# Fitting an antibody Fv to thioredoxin

The target, thioredoxin from Entomospira: MVKHLTKETFQAAIDEDKLTMVDFWAEWCGPCRMLGPVLDDIAKTMSDKVSVCKVNTDLEQELAMRYNISSIPCVIYFRKGEALRASLGFKPKENFVKEIDELLGK

The starting antibody Fv: VH: QVQLVQSGSELKKPGASVRISCKASGYTSTTYTLNWVRQAPGQGLEWMGWINGYTGRLTYAQAFTGRFVFSLDTSVNTAYLQINSLEAGDTAVYYCARYDHDTSEPLAYWGQGTLVTVSS VL: QSALTQPPSASGSPGQSVTISCTGTSSDIVQIHLVSWYQQHPGSAPKLIIYEASNRASGVPDRFSGSKSGNTASLTVSGLQAEDEADYYCSSLDLKIGQVFGGGTKLTVL

A model of the two together, with the target as the first chain:
């Protein structure tokens, strides 16, 4: 299940030992809306490997500033509070699966 | 084809303010961000932040969260960068650059740049 | 203090290939797979030529190519032409700093 994060819930989500991917998005962003189903599928089929989260940049401008979000959609991977890798723009599921597997093999 | 046309060069004294404009022409996607990039003499390019051209939402890079103000006037398709309390270190060419969210190409369109000279 | 390091200059003769490197520091978590390359002629704005390390921007000739290996991205200009003489900048995302640019490489065509 995809979790929608706020400034109050963000830190707890990224501090987990489990790999967490956070999609920074906005309602006006067409490619962001196209990415939603891809992330829903990852959350459903890869729940043992990754937690999937979203941050609405229009509602959470402080978080967008903190991570210097210059384009959306932007997916950032976290583990134990550390940002590990970013993915920019719309990507099909296979791109994320590859990134997830690489990060877990570390 | 999108064109970004910036206002002309500026010569200012320390402590003054300046406002740079960036007017978009040509028709493209309505979902875009307009980025500001600084290039000091002899230095590399430095990202300052962006403003959403459709909604007016904005983000500043951490180094630029004080004296720098982005704004947008959608009625004339123009974005603005205002620099307050100018310092000698603000001497640079300032570019606007556009990322359209319907392509995957970051910063595909650039304005011609605006030279701001701050001289004491 | 740039998180991306480029050589200050490079040169080649017409028809040759030239490669420009862009190396991230290991401590800054620079996203090398997201490197973009920009060409800047004197008096002109930068022009995007490569994005995401290896994709050519629209309208860019296929003699421009990009690659990455480890912590280094590379821009290769094959079949060098006089018009390729310019400054070249790499750019990427650093997860601690945000968007970063390299210092630039002046390419001279001999």
């Amino acid at each position: 299940m995809v979790k929608h994060l706020t400034k109050e819930t963000f830190q707890a989500a990224i501090d987990e030992d489990k790999l967490t991917m956070v999609d920074f998005w906005a309602e006006w962003c067409g490619p962001c809306r196209m990415l939603g189903p891809v992330l829903d599928d990852i959350a459903k089929t890869m729940s043992d490997k990754v937690s999937v989260c979203k941050v609405n940049t229009d509602l959470e401008q402080e978080l967008a500033m903190r991570y210097n979000i210059s384009s959306i959609p932007c997916v950032i991977y976290f583990r134990k509070g550390e940002a590990l890798r970013a993915s920019l723009g719309f990507k099909p599921k296979e791109n994320f699966v590859k990134e997830i597997d690489e990060l877990l093999g570390k | 084809q999108v064109q970004l046309v910036q206002s002309g060069s500026e010569l200012k004294k320390p402590g003054a303010s300046v406002r740079i404009s960036c007017k978009a022409s040509g028709y493209t996607s309505t979902t875009y961000t307009l980025n500001w990039v600084r290039q000091a003499p002899g230095q590399g390019l430095e990202w300052m932040g962006w403003i959403n051209g459709y909604t007016g939402r904005l983000t500043y890079a951490q180094a630029f969260t004080g004296r720098f103000v982005f704004s947008l006037d959608t009625s004339v398709n123009t974005a603005y960068l205002q620099i307050n309390s100018l310092e000698a270190g603000d001497t640079a060419v300032y570019y606007c650059a556009r990322y359209d969210h319907d392509t995957s190409e970051p910063l595909a369109y650039w304005g011609q740049g605006t030279l701001v000279t701050v001289s004491s | 203090q740039s998180a991306l390091t480029q050589p200050p200059s490079a040169s080649g003769s017409p028809g040759q290939s030239v490669t420009i490197s862009c190396t991230g520091t290991s401590s800054d978590i620079v996203q090398i797979h997201l490197v973009s390359w920009y060409q800047q002629h004197p008096g002109s704005a930068p022009k995007l030529i490569i994005y995401e390390a290896s994709n050519r921007a629209s309208g860019v000739p296929d003699r421009f190519s990009g690659s990455k290996s480890g912590n280094t991205a590379s821009l290769t200009v094959s079949g060098l032409q006089a018009e390729d003489e310019a400054d070249y900048y790499c750019s990427s995302l650093d997860l601690k700093i945000g968007q970063v640019f390299g210092g630039g490489t002046k390419l001279t065509v001999l």

The site spans the target's Trp28, the helix carrying Gln61 and Met65, the Asn68–Ser71 loop, and a strand and loop from Glu82 to Lys91. Binder residues carry H: (heavy) or L: (light), target residues have no prefix, and numbering is sequential along each chain. All structures and outcomes are computed, not measured. Each variant is built on the template, the best design so far.

## 1. Four changes across both chains

This variant puts histidine in place of H:Tyr54, isoleucine in place of H:Asp102, aspartate in place of L:Ile29 and tryptophan in place of L:Leu93. The originals respectively rest on Trp28, graze Pro31, make no lasting contact and graze Ala86. Is this an improvement or a liability?

Predicted binding improves, and this becomes the template. H:His54 keeps Trp28, while L:Trp93 reaches Asn68, Cys74, Ile76 and Ala86. Its broad ring may help, but no single change can be credited.

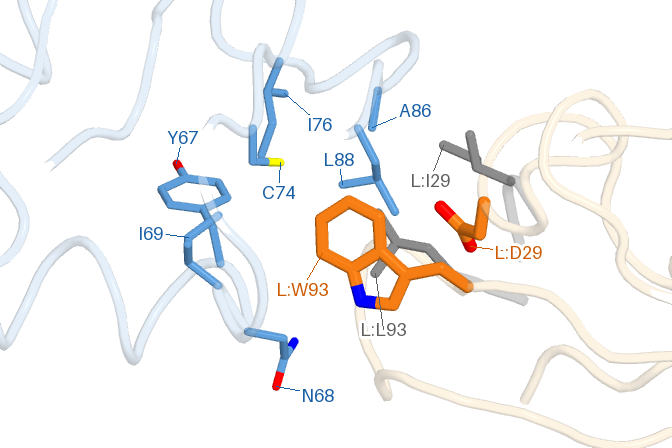
Tryptophan at L:93 and aspartate at L:29, with Asn68, Cys74, Ile76 and Ala86 (old side chains gray, new orange, target blue). Throughout, dashed lines are the polar contacts of just the one model drawn; a bond that most other predictions lack is treated as absent in the text.

## 2. Around Asp58 and beyond

Glutamate replaces H:Thr55, lysine H:Arg57, glycine H:Ser104 and valine L:Leu95. The first three originals lightly touch Trp28 and Asp58, Gln61 and Met65, and Leu88–Lys91, respectively; L:Leu95 rests on Ala83. Is this variant poorer than the template?

Yes, predicted binding is far weaker. H:Lys57 forms a salt bridge with Asp58, but H:Glu55 brings a negative charge beside that same acid, and H:Gly104 loses contact. Repulsion plausibly contributes.

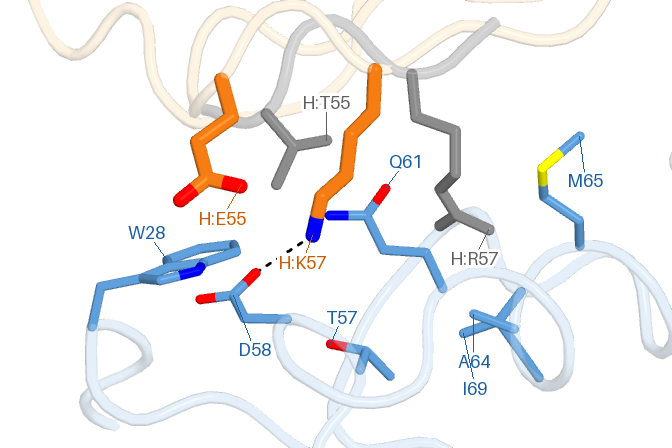
Lysine at H:57 and glutamate at H:55, with Trp28, Asp58 and Gln61.

## 3. Position L:99

L:Gln99 has no lasting target contact. Is the effect of tryptophan in its place positive, negative or null?

Positive for predicted affinity, so the change is kept. L:Trp99 hydrogen-bonds to Ser70 and lies against Leu88. Indole probably suits this spot by offering both an NH donor and a broad nonpolar face.

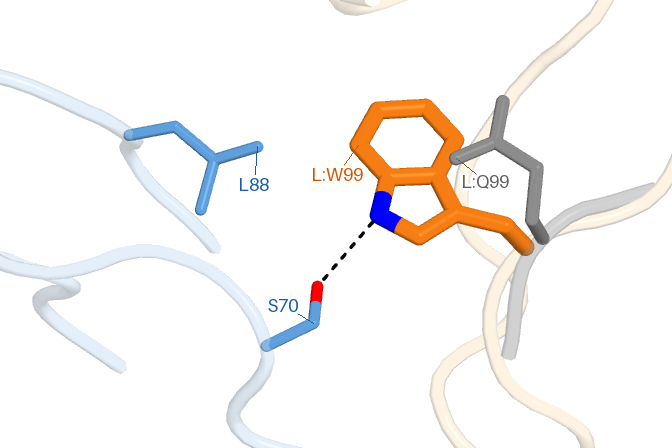
Tryptophan in place of L:Gln99, with Ser70 and Leu88.

## 4. Changes in three loops

Tyrosine replaces H:His54, lysine H:Arg57, phenylalanine L:Gln31 and glutamine L:Trp99. The originals respectively contact Trp28, Gln61, Arg85 and Ala86, and Ser70 and Leu88. What is the verdict?

Detrimental, the prediction says. Trp28 and Gln61 stay covered, but L:Phe31 lacks glutamine's hydrogen bond to the Ala86 backbone, and L:Gln99 only brushes Ser70. Undoing the previous gain likely explains some of the loss.

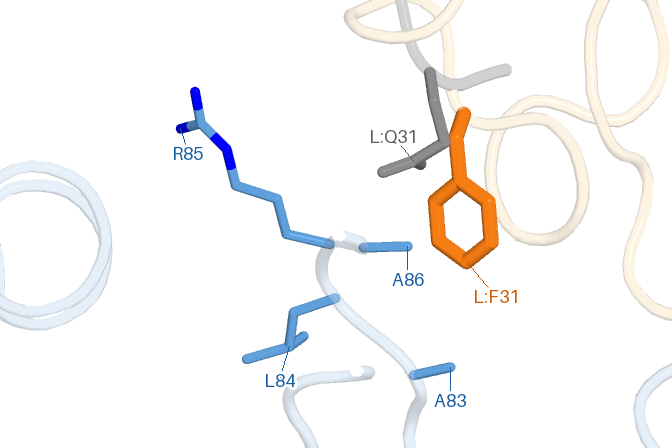
Phenylalanine in place of L:Gln31, with Arg85 and Ala86.

## 5. L:33 and three other positions

Aspartate replaces H:Ile102, tyrosine L:His33, and asparagine both L:Lys96 and L:Trp99. H:Ile102 has no stable partner, L:His33 contacts Arg85 and Ala86, the L:Lys96 backbone bonds to Asn68, and L:Trp99 holds Ser70 and Leu88. Does this damage binding?

It does: predicted binding suffers greatly. No reliable pose emerges, so contacts cannot explain why, though losing L:Trp99 is a reasonable suspect.

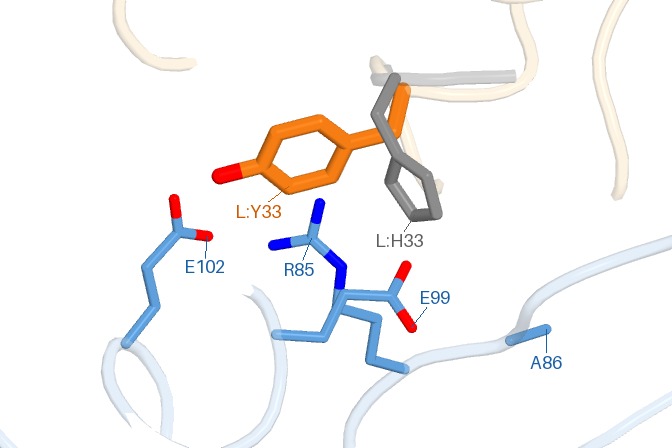
Tyrosine in place of L:His33, overlaid on the template's pose, with Arg85 and Ala86.

## 6. Position L:58's heavy-chain counterpart

H:Leu58 makes no sustained contact with the target. Would proline in its place help or hurt?

Neither, really: predicted binding is similar, and the template stays. Proline makes no lasting contact either, and the backbone apparently tolerates its rigid ring.

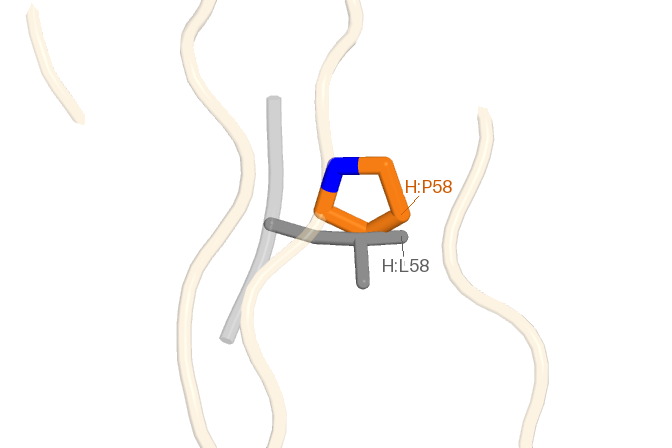
Proline in place of H:Leu58, with no target residue near enough to draw.

## 7. H:57 and the third light-chain loop

Lysine replaces H:Arg57, glutamine L:Ile97, tyrosine L:Gly98 and phenylalanine L:Trp99. The arginine rests on Gln61, the next two skim Asn68, and the tryptophan engages Ser70 and Leu88. Do these changes improve binding, or are they a liability?

They are a severe predicted liability, leaving no dependable pose to interpret. Phenylalanine lacks tryptophan's donor, and replacing glycine may strain the loop, but both explanations are conjecture.

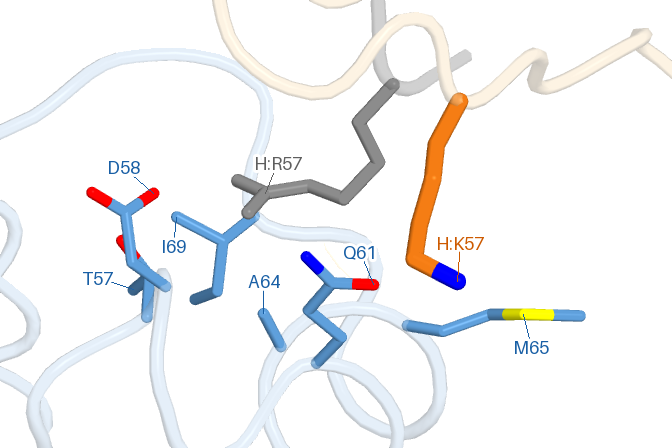
Lysine in place of H:Arg57, with Asp58, Gln61 and Met65.

## 8. Positions H:31 and L:93

Aspartate goes in place of H:Thr31, which has no lasting contact, and leucine in place of L:Trp93, which touches Asn68, Ile69, Cys74, Ile76, Ala86 and Leu88. Should we expect poorer binding?

No, predicted binding is stronger, and both changes enter the template. H:Asp31 settles against Trp28, while L:Leu93 merely grazes Ala86. Either change could be responsible, but the tryptophan's extensive packing appears dispensable in this setting.

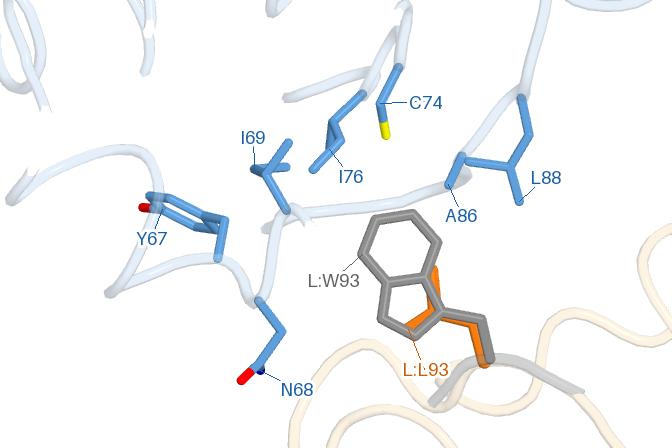
Leucine in place of L:Trp93, with Asn68, Ile76, Ala86 and Leu88.

## 9. Position H:99

H:Tyr99 lies against Ser71. Is histidine in its place positive, negative or null for affinity?

The computed effect is about null, so tyrosine stays. Histidine keeps Ser71 and hydrogen-bonds to Ser70. Other bonds appear elsewhere, but H:Asn52 leaves Trp28, so gains and losses may cancel.

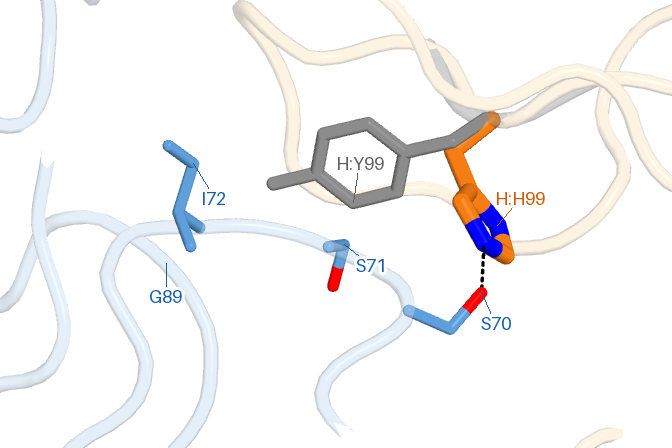
Histidine in place of H:Tyr99, with Ser70 and Ser71.

## 10. Positions H:50 and H:104

H:Trp50 covers Ile69 and Ser70, while H:Ser104 brushes Gly89 and Phe90. What is the verdict on lysine and glutamine, respectively, in their places?

Strongly detrimental to modelled binding. H:Lys50 bonds to the Ile69 backbone and H:Gln104 to that of Phe90, but H:Thr33 loses its packing against Ser70. Trading an aromatic face for a charge may cost more than these bonds repay.

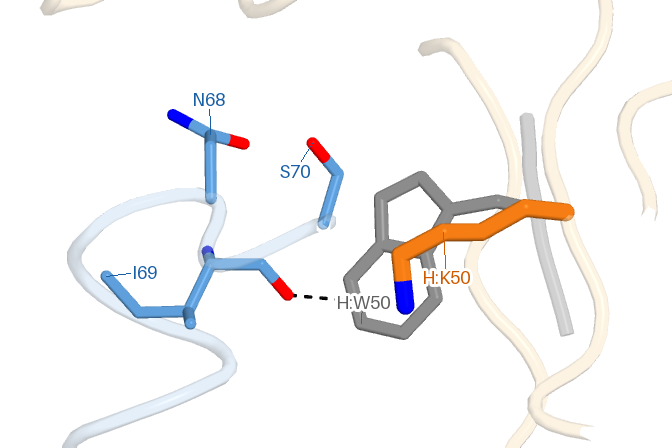
Lysine in place of H:Trp50, with Asn68, Ile69 and Ser70.

## 11. Position H:59

H:Thr59 just reaches Met65. Would aspartate in its place help or hurt?

Neither, by prediction, and the template is unchanged. Aspartate only skims Met65 and Asn68, probably too lightly to matter.

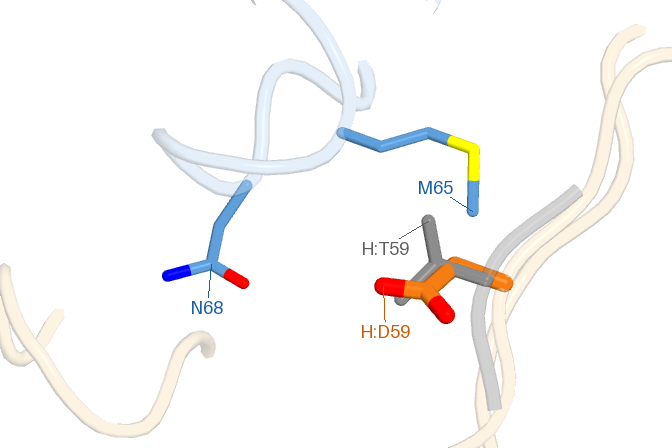
Aspartate in place of H:Thr59, with Met65 and Asn68.

## 12. Position L:52

L:Glu52 forms a salt bridge with Lys91. Does phenylalanine in its place damage binding?

It doesn't: predicted binding is stable, though the change is not kept. The ring meets Leu88, and hydrogen bonds around Ser70 rearrange. New packing may offset the lost charge pair.

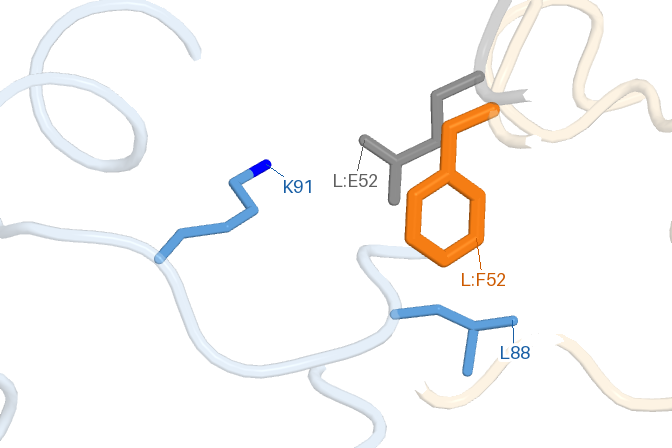
Phenylalanine in place of L:Glu52, with Leu88 and Lys91.

## 13. Positions H:101 and H:104

H:His101 grazes Pro31, and H:Ser104 grazes Gly89 and Phe90. Are phenylalanine and threonine, respectively, in their places an improvement or a liability?

Neither; the pair is computed to be neutral, and the template stands. H:Phe101 brushes Trp28, Pro31, Ser71 and Ile72, while threonine mirrors serine. These contacts seem too glancing to count.

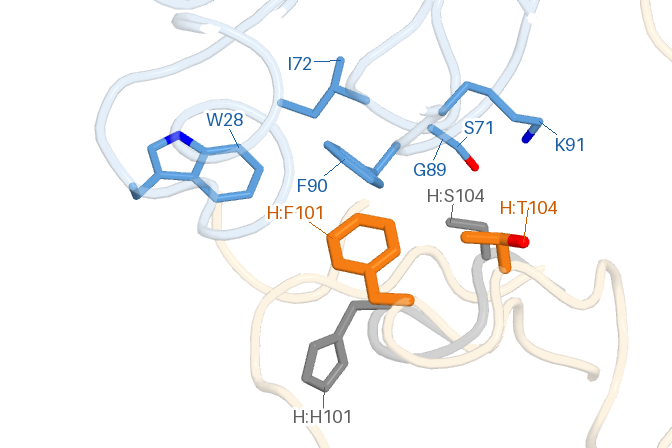
Phenylalanine at H:101 and threonine at H:104, with Trp28, Ser71, Gly89 and Phe90.

## 14. Position L:31

L:Gln31 lies along Arg85 and hydrogen-bonds to the Ala86 backbone. Is binding poorer with aspartate in its place?

Yes, far poorer in the prediction, despite the nearby positive charge. Aspartate keeps both contacts, but L:His33 switches its hydrogen bond from the Ala86 backbone to Arg85, and heavy-chain contacts with Trp28 and Gln61 thin out. The shorter, charged side chain may shift the fit, though contacts hardly explain so large a loss.

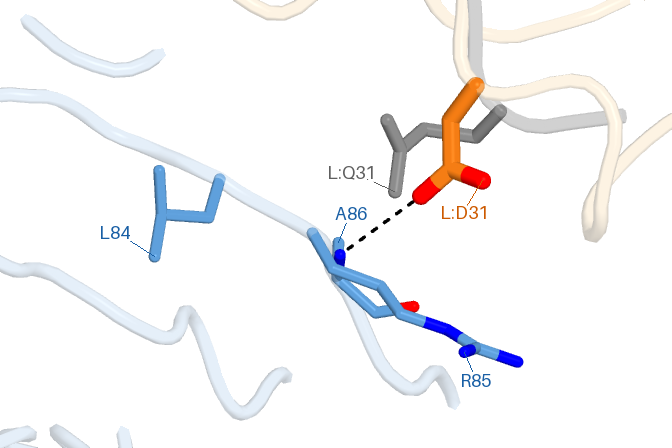
Aspartate in place of L:Gln31, with Leu84, Arg85 and Ala86.

## 15. Positions H:99 and L:96

Histidine goes in place of H:Tyr99, which rests on Ser71, and serine in place of L:Lys96, which just reaches Glu82. Is the effect positive, negative or null?

Negative for predicted affinity. H:His99 keeps Ser71 and the L:Ser96 backbone bonds to Asn68, but packing is lost between H:Thr33 and Ser70 and between L:Leu95 and Leu84. Since histidine alone is neutral, suspicion falls on serine or the combination.

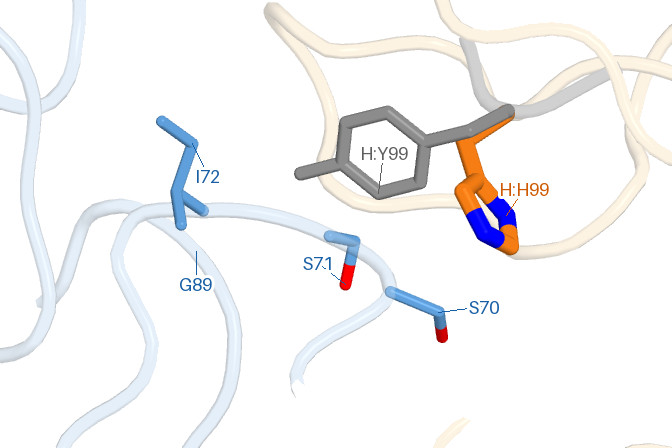
Histidine in place of H:Tyr99, with Ser70, Ser71 and Ile72.

## What this target wants

The best design overall is variant 8: VH: QVQLVQSGSELKKPGASVRISCKASGYTSTDYTLNWVRQAPGQGLEWMGWINGHTGRLTYAQAFTGRFVFSLDTSVNTAYLQINSLEAGDTAVYYCARYDHITSEPLAYWGQGTLVTVSS VL: QSALTQPPSASGSPGQSVTISCTGTSSDDVQIHLVSWYQQHPGSAPKLIIYEASNRASGVPDRFSGSKSGNTASLTVSGLQAEDEADYYCSSLDLKIGWVFGGGTKLTVL

It carries H:Asp31, H:His54, H:Ile102, L:Asp29 and L:Trp99, and is predicted to bind far better than the start.

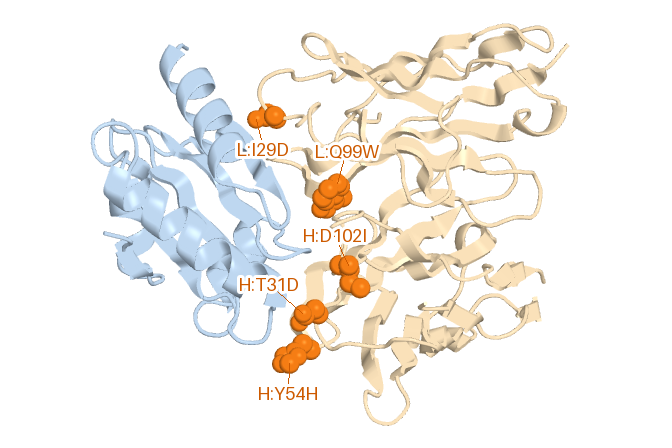
The final complex, with the target pale blue, the binder pale orange and side chains differing from the start as orange spheres.

The predictions favor aromatic side chains around the Ser70 loop: H:Trp50, tyrosine or histidine at H:99, and especially L:Trp99, the only gain shown in isolation. Along the strand, they favor L:Gln31 and L:His33 hydrogen-bonding to the Ala86 backbone, flanked by nonpolar L:Leu34 and L:Leu95. Trp28 is cradled by polar H:Asp31, H:Asn52, H:His54 and H:Thr55. Positions H:58, H:59, H:101 and L:52 tolerate the replacements tried.

The predictions argue against aspartate at L:31. Less certainly, because these changes come in groups, they disfavor an acid at H:55 beside Asp58, lysine at H:50 or H:57, and replacing L:Lys96. Extra contacts alone do not ensure better predicted binding.